A binder to this site on the Pseudomonas DUF6966 domain-containing protein had to solve a mixed chemical problem. The helices and adjoining loop placed nonpolar side chains among acidic and basic ones, so covering the former risked stripping water from the latter without supplying new polar partners. All structures and outcomes described here were computed, and none was measured.

Target sequence: MKDIRKISTTLARTAELLRTFGHPQWVDRLEECSLALPQDTAYAFSRLMSLYGGMGSINDVVLYENAKPLLDENNELQGLLSVLHQLCAGSH

Starting antibody Fv: VH: EVQLVESGGGLVKPGGSLKLSCAASGFTISDHAMSWVRQTPEKRLEWVAMILPRSDRSYYPDSVKGRFTISRDNAKNTLYLQMSSLRSEDTAMYYCARIGRFSNLDYWGQGTLVTVSS VL: DIQMTQSPASQSASLGESVTITCLASQTVDNYVAWYQQKPGKSPQLLIYAASKLADGVPSRFSGSGSGTKFSFKISSLQAEDFVSYYCQQLLLSSMTFGGGTKLEIK

Folding the sequences together gives this model.
């Protein structure tokens, strides 16, 4: 059994960070996954996992301010993405 | 300017059916999650349907699941709510609403009244 | 489902006073809370989103705060048009839930 509430709150925190630093297309995809929970968990997890891996995936996102990569914010983003992946990937 | 205009409400007997429409302008309806929210005579607000952007996936609370269907016609930029097996507790003002950022309901229509009575 | 318990159900106040309305969520909803105003005969209108952010065109006398499970909505320096109804809503999960509403009446 996946922890849907923790997945939903982690999605929300990830989307807020990405919105703050100008990544609306990723935010749209994360919020779509969140709206499908809890009624459509298989769809939500499949859509979410499809964002990882491959060239140009959500793992490749780097947050910038004034052309400078933001250390703390990128560490937070990668931590959130790692937790989210672990919570959703389980026995799929 | 974003506008949502509902229509199709009316008086219907229990067990009956009714189809509501919501004409959207000022934005492309398929780019946004859309919803129907109703307000009962006791002024309680209650979500009754949601449809995802770019897909036909839809979600409902248990109170209407199996009886209500949300859909949209992208060519007409119009959202629908097909209601069947109507009950007296379905009596309400029905609002069409757009789901915005942070999943808020950023634009609402004026509503269309559905009365289910013997 | 996440329940939103809104209080008070009604409140009397005078022009120029301040009022605070509270919503309690039965589970954490992070900051995915919105507040709506509804004038008689009209549809709800968004005032506050993300618990604390003002929607476009909303006067600064309206404010929101909170995260997790407890959320507050405040109107400072009440004006005549503010004596209407207010609703909170949680928006984190697909089963959206509204508070029961607060009717604000002029004393």
């Amino acid at each position: 059994m996946k922890d849907i509430r923790k997945i939903s709150t982690t999605l929300a925190r990830t989307a807020e960070l990405l919105r703050t630093f100008g990544h609306p297309q990723w935010v749209d995809r994360l919020e779509e996954c969140s709206l499908a929970l809890p009624q459509d968990t298989a769809y939500a997890f499949s859509r979410l996992m499809s964002l990882y891996g491959g060239m140009g995936s959500i793992n490749d996102v780097v947050l910038y301010e004034n052309a400078k990569p933001l250390l703390d914010e990128n560490n937070e983003l990668q931590g959130l993405l790692s937790v989210l992946h672990q919570l959703c990937a389980g026995s799929h | 300017e974003v506008q949502l205009v509902e229509s199709g409400g009316g008086l219907v007997k229990p067990g009956g059916s009714l189809k509501l429409s919501c004409a959207a302008s000022g934005f492309t309806i398929s780019d946004h999650a859309m919803s129907w929210v109703r307000q009962t005579p006791e002024k309680r607000l209650e979500w009754v349907a949601m449809i995802l952007p770019r897909s036909d996936r839809s979600y409902y609370p248990d109170s209407v699941k199996g009886r209500f269907t949300i859909s949209r016609d992208n060519a007409k930029n119009t959202l629908y709510l097909q209601m069947s097996s109507l009950r007296s507790e379905d009596t309400a003002m029905y609002y069409c609403a757009r789901i915005g950022r942070f999943s808020n309901l950023d634009y609402w229509g004026q509503g269309t009244l559905v009365t289910v009575s013997s | 489902d996440i329940q939103m318990t809104q209080s008070p159900a009604s409140q009397s106040a005078s022009l120029g006073e301040s009022v605070t309305i509270t919503c309690l969520a039965s589970q954490t909803v992070d900051n995915y809370v919105a507040w709506y105003q509804q004038k008689p005969g009209k549809s709800p209108q968004l005032l506050i989103y993300a618990a604390s952010k003002l929607a476009d065109g909303v006067p600064s006398r309206f404010s929101g705060s909170g995260s997790g499970t407890k959320f507050s909505f405040k109107i400072s320096s009440l004006q005549a048009e503010d004596f209407v109804s207010y609703y909170c809503q949680q928006l984190l999960l697909s089963s959206m839930t509204f508070g029961g509403g607060t009717k604000l009446e002029i004393k």

Binder residues are marked HC (heavy chain) or LC (light chain), unmarked residues belong to the target, and numbering is sequential along each chain. Initially, CDR-H2 met Glu32, Leu35 and the region around Asp40, while CDR-H3 lay against Arg19. The light chain reached Arg5, Ser8, Ala12 and Leu37.

## Variant 1

HC F102Y with LC S95L was predicted to improve binding and became the working design. In CDR-H3, HC Phe102 had rested against Arg19, with a backbone hydrogen bond to Glu31. Tyrosine instead packed against and hydrogen-bonded to both Glu16 and Arg19, and HC Arg101 lost its close, potentially repulsive approach to Arg19. LC Leu95 only grazed Gln39, although the two mutations were not separated here.

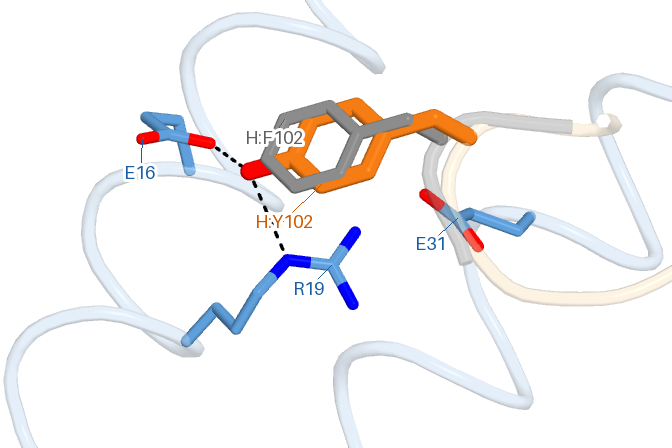
HC F102Y is shown with Glu16, Arg19 and Glu31, with the old side chain gray, the new one orange and target residues blue. The close-ups each come from a single predicted structure, whose polar contacts are dashed; a bond that most other predictions lack is treated as absent in the text.

## Variant 2

Adding HC R101S and LC L93P gave a better predicted binder, and both were kept. Serine removed a positive charge that still brushed Arg19. In CDR-L3, proline exchanged the leucine's contact with Ile4 for packing against Leu37 and Pro38, while LC Leu92 and LC Ser94 gained hydrogen bonds. Either charge relief or a better loop fit could have contributed.

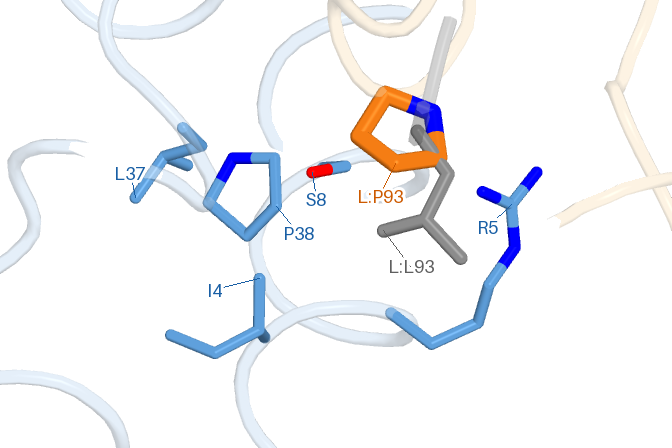
LC L93P is shown with Ile4, Arg5, Ser8, Leu37 and Pro38.

## Variant 3

The reversion HC Y102F scored below the working design. Phenylalanine lost the hydrogen bonds to Glu16 and Arg19 and only skimmed Glu16. A new bond from HC Ser101 to Arg19 did not compensate, suggesting that the tyrosine hydroxyl helped to seat the ring against this charged pair.

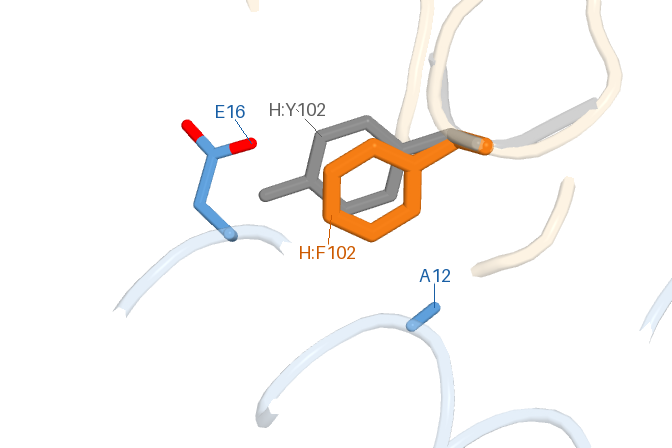
HC Y102F is shown with Ala12 and Glu16, the old binder overlaid on the new pose.

## Variant 4

LC T28W with LC S94Y was predicted to bind worse. Tryptophan in CDR-L1 traded a backbone hydrogen bond with Arg5 for packing against Thr9. LC Ser94 had hydrogen-bonded to the backbone of Leu35 and Leu37, whereas tyrosine simply leaned on Pro38. One or both rings may have been too bulky for the earlier close approach.

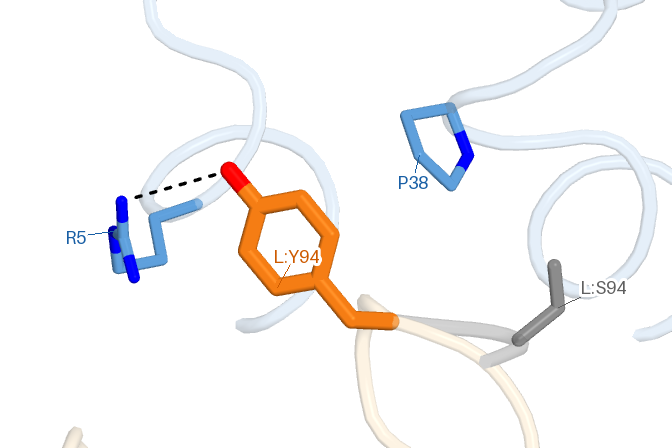
LC S94Y is shown with Arg5 and Pro38, the old binder overlaid on the new pose.

## Variant 5

The combination of HC Y102F, LC D30S and LC L95P ranked worse. Phenylalanine resumed its starting contacts without the tyrosine's hydrogen bonds, and proline gave up the packing of LC Leu95 against Pro38. Serine, like the aspartate before it, scarcely reached Thr9 and Ala12.

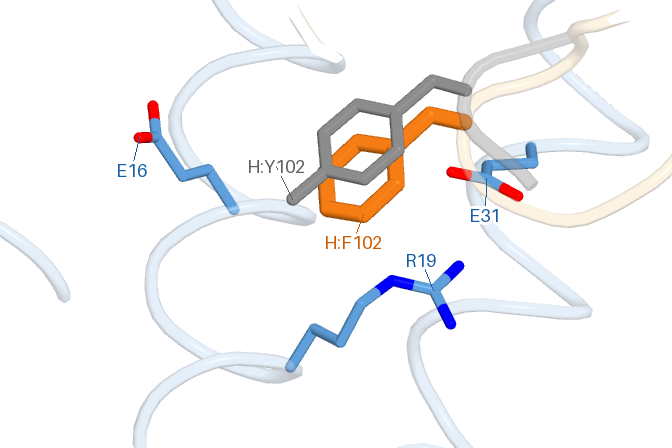
HC Y102F is shown with Glu16, Arg19 and Glu31.

## Variant 6

Together, HC R57V and LC D30Q were predicted to impair binding. Valine preserved the CDR-H2 contact with Tyr43 but could not replace the arginine's salt bridge to Asp40. That loss plausibly outweighed the glutamine's firmer contact with Thr9.

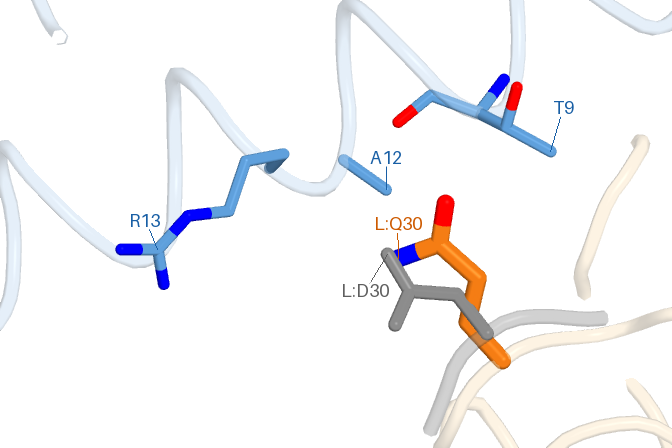
LC D30Q is shown with Thr9, Ala12 and Arg13.

## Variant 7

HC Y102F paired with LC Y32F produced a poorer predicted binder. Both rings still packed against the target, but the HC hydrogen bonds to Glu16 and Arg19 disappeared, as did the LC bond to Glu31. Aromatic contact alone appeared to serve this charged surface less well, although the light chain's share was not isolated.

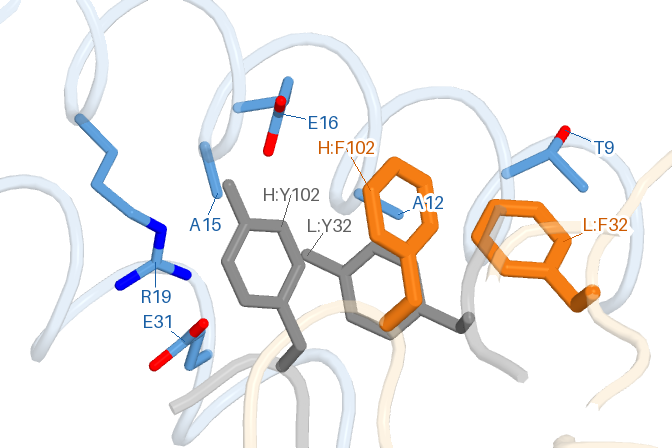
HC Y102F and LC Y32F are shown with Thr9, Ala12, Ala15, Glu16, Arg19 and Glu31.

## Variant 8

The single mutation HC Y59N scored far below the working design. This CDR-H2 tyrosine had lain across Ala36, Gln39 and Asp40 and hydrogen-bonded to Asp40. Asparagine retained only the Gln39 packing and bonded to the Leu35 backbone instead. A short polar side chain apparently could not match the ring's coverage and reach.

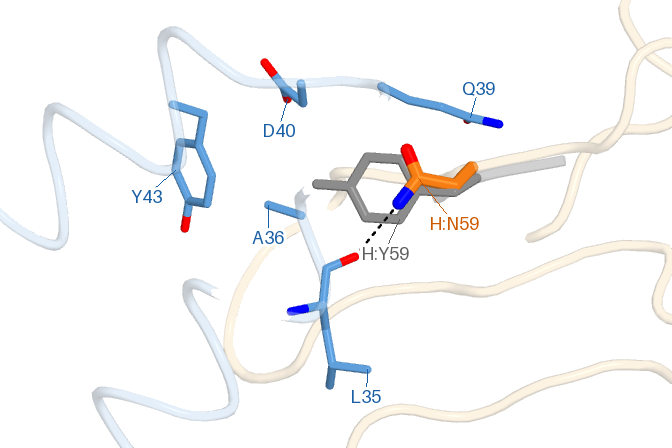
HC Y59N is shown with Leu35, Ala36, Gln39, Asp40 and Tyr43.

## Variant 9

With HC Y102W, the design was predicted to bind worse. Tryptophan packed against Glu16 and made a backbone hydrogen bond to Glu31, but bonded to neither Glu16 nor Arg19. Its indole NH was presumably no substitute for a hydroxyl that can both donate and accept.

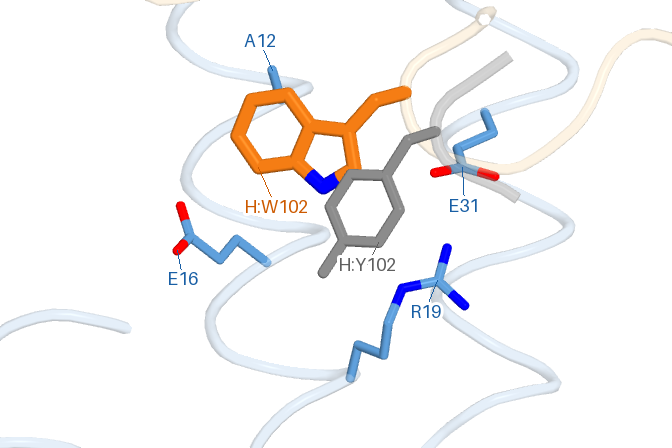
HC Y102W is shown with Ala12, Glu16, Arg19 and Glu31.

## Variant 10

Two CDR-H2 mutations, HC P53Y and HC R57V, together ranked worse. Proline had sat against Glu32, whereas tyrosine only brushed Asp28, and valine again forfeited the Asp40 salt bridge. Either loss could have explained the decline, which came despite new packing between HC Arg54 and Glu32.

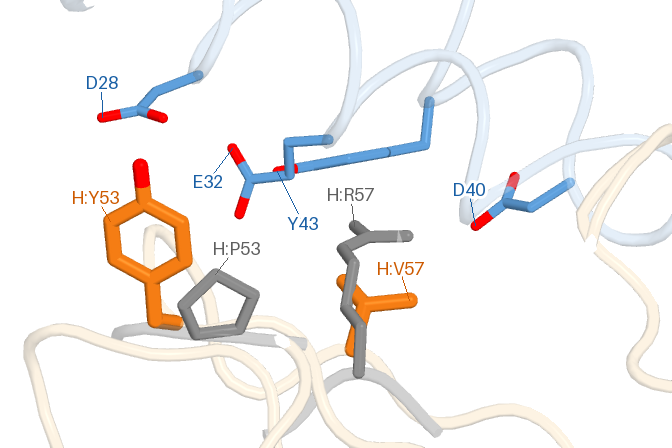
HC R57V and HC P53Y are shown with Asp28, Glu32, Asp40 and Tyr43.

## Variant 11

HC Y59H with HC Y102G was a far poorer predicted binder. Histidine covered the same residues as HC Tyr59 but hydrogen-bonded to the Leu35 backbone rather than Asp40. Glycine, lacking a side chain, abandoned Glu16 and Arg19 and made only a backbone bond to Glu31. A new salt bridge from LC Lys53 to Glu16 did not offset these changes.

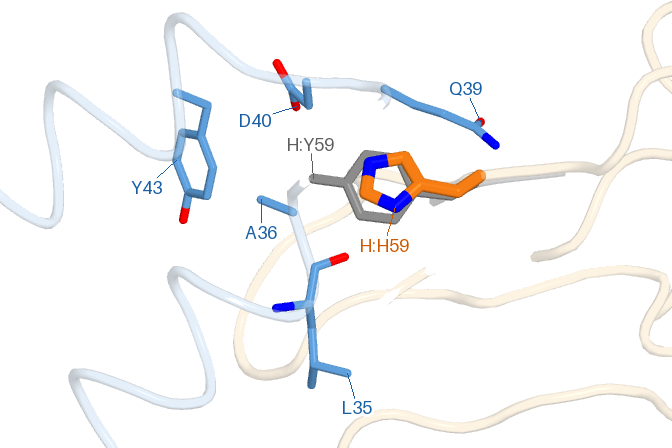
HC Y59H is shown with Leu35, Ala36, Gln39, Asp40 and Tyr43.

## Variant 12

A variant carrying HC Y102F, LC D30N and LC L95Y scored below the working design. Asparagine gained a hydrogen bond to the Thr9 backbone, and LC Tyr95 met Gln39 where leucine had met Pro38. Phenylalanine kept only the Arg19 packing, making the missing hydroxyl a likely contributor, as in variant 3.

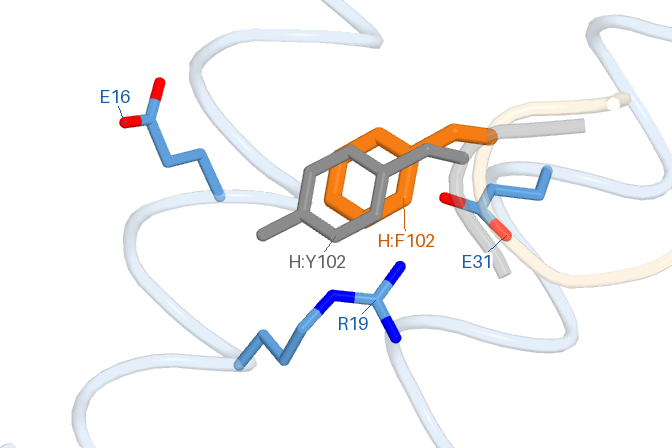
HC Y102F is shown beside Glu16, Arg19 and Glu31.

## Variant 13

HC S103L, LC D30E and LC P93L were jointly predicted to improve binding, and all entered the working design. In CDR-H3, leucine packed against Glu31 and Leu35, where serine had only grazed Leu35. Glutamate, one methylene longer than aspartate, settled against Thr9, Ala12 and the oppositely charged Arg13. The restored LC Leu93 made less contact than proline, so the gain more plausibly came from the other two mutations.

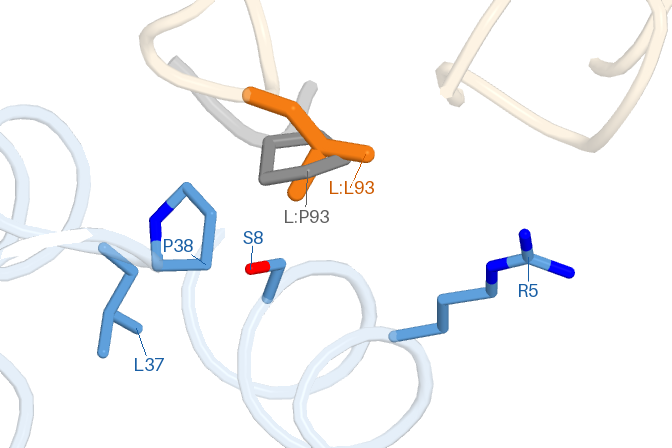
LC P93L is shown with Arg5, Ser8, Leu37 and Pro38.

## Variant 14

LC L91G ranked better and was carried forward. Neither residue made steady contact with the target, so the effect was probably indirect, perhaps through glycine's smaller size or flexibility. Within CDR-L3, LC Leu92 gained packing against Ala12 and LC Leu95 against Leu35, while LC Ser94 lost its Leu35 packing and its hydrogen bonds to Leu37.

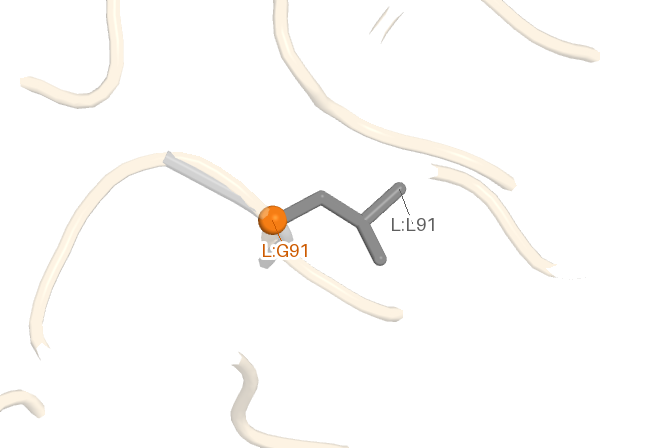
LC L91G is shown with no target residue near enough to draw.

## Variant 15

LC T28N left predicted binding about the same and was not adopted. Threonine and asparagine both made only glancing contact with Thr9, consistent with a peripheral position that accepted either small polar residue.

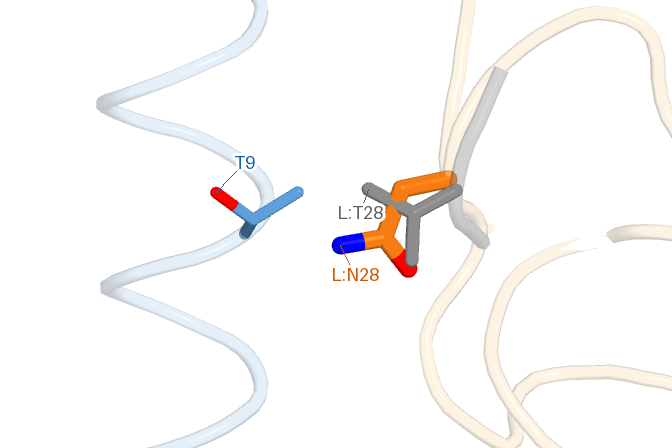
LC T28N is shown with Thr9.

## Variant 16

HC I99T with HC Y102D was predicted to bind far worse. Threonine lost the isoleucine's faint contact with Leu35. Aspartate hardly reached Arg19, reproduced none of the tyrosine's hydrogen bonds and may have been repelled by Glu16 or Glu31. HC Leu103 and LC Tyr32 also ceased to pack against Glu31.

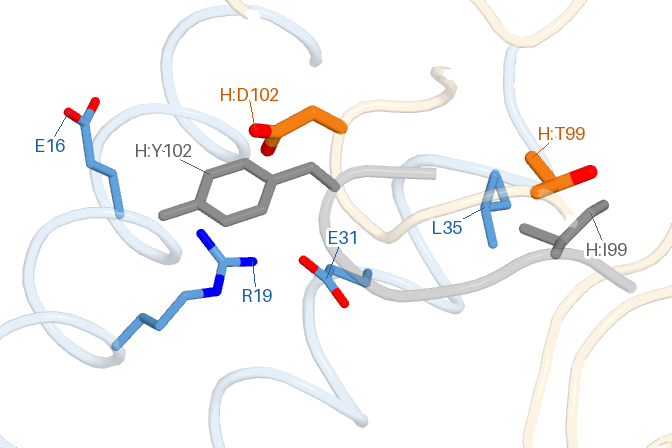
HC Y102D and HC I99T are shown with Glu16, Arg19, Glu31 and Leu35.

## The final design and the site's preferences

Variant 14 was the best design overall and a far better predicted binder than the starting Fv. It carried HC R101S, F102Y and S103L, together with LC D30E, L91G and S95L.

Final sequence: VH: EVQLVESGGGLVKPGGSLKLSCAASGFTISDHAMSWVRQTPEKRLEWVAMILPRSDRSYYPDSVKGRFTISRDNAKNTLYLQMSSLRSEDTAMYYCARIGSYLNLDYWGQGTLVTVSS VL: DIQMTQSPASQSASLGESVTITCLASQTVENYVAWYQQKPGKSPQLLIYAASKLADGVPSRFSGSGSGTKFSFKISSLQAEDFVSYYCQQGLLSLMTFGGGTKLEIK

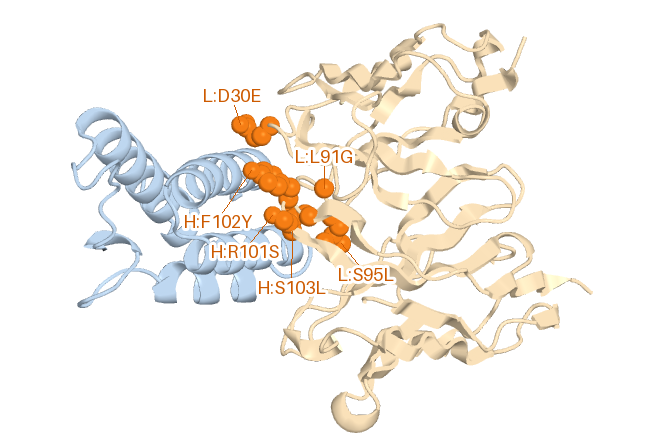
The final complex is shown with the target pale blue, the binder pale orange and side chains that differ from the start as orange spheres.

The predictions most clearly favored two tyrosines that combined packing with hydrogen bonding: HC Tyr102 against Glu16 and Arg19, and HC Tyr59 against Ala36, Gln39 and Asp40. Glycine was also preferred to leucine at LC position 91. Less direct evidence, from combined mutations and the final model, supported nonpolar cover for Leu35 (HC Met50, HC Leu52, HC Leu103 and LC Leu95), a hydrogen bond from LC Tyr32 to Glu31, and complementary charges pairing HC Arg57 with Asp40, HC Arg54 with Glu32 and LC Glu30 with Arg13.

Above all, the predictions argued against replacing either HC tyrosine, even with another aromatic residue at position 102. More tentatively, they disfavored positive charge at HC position 101, loss of the Asp40 salt bridge, and large rings at HC position 53 or LC positions 28 and 94.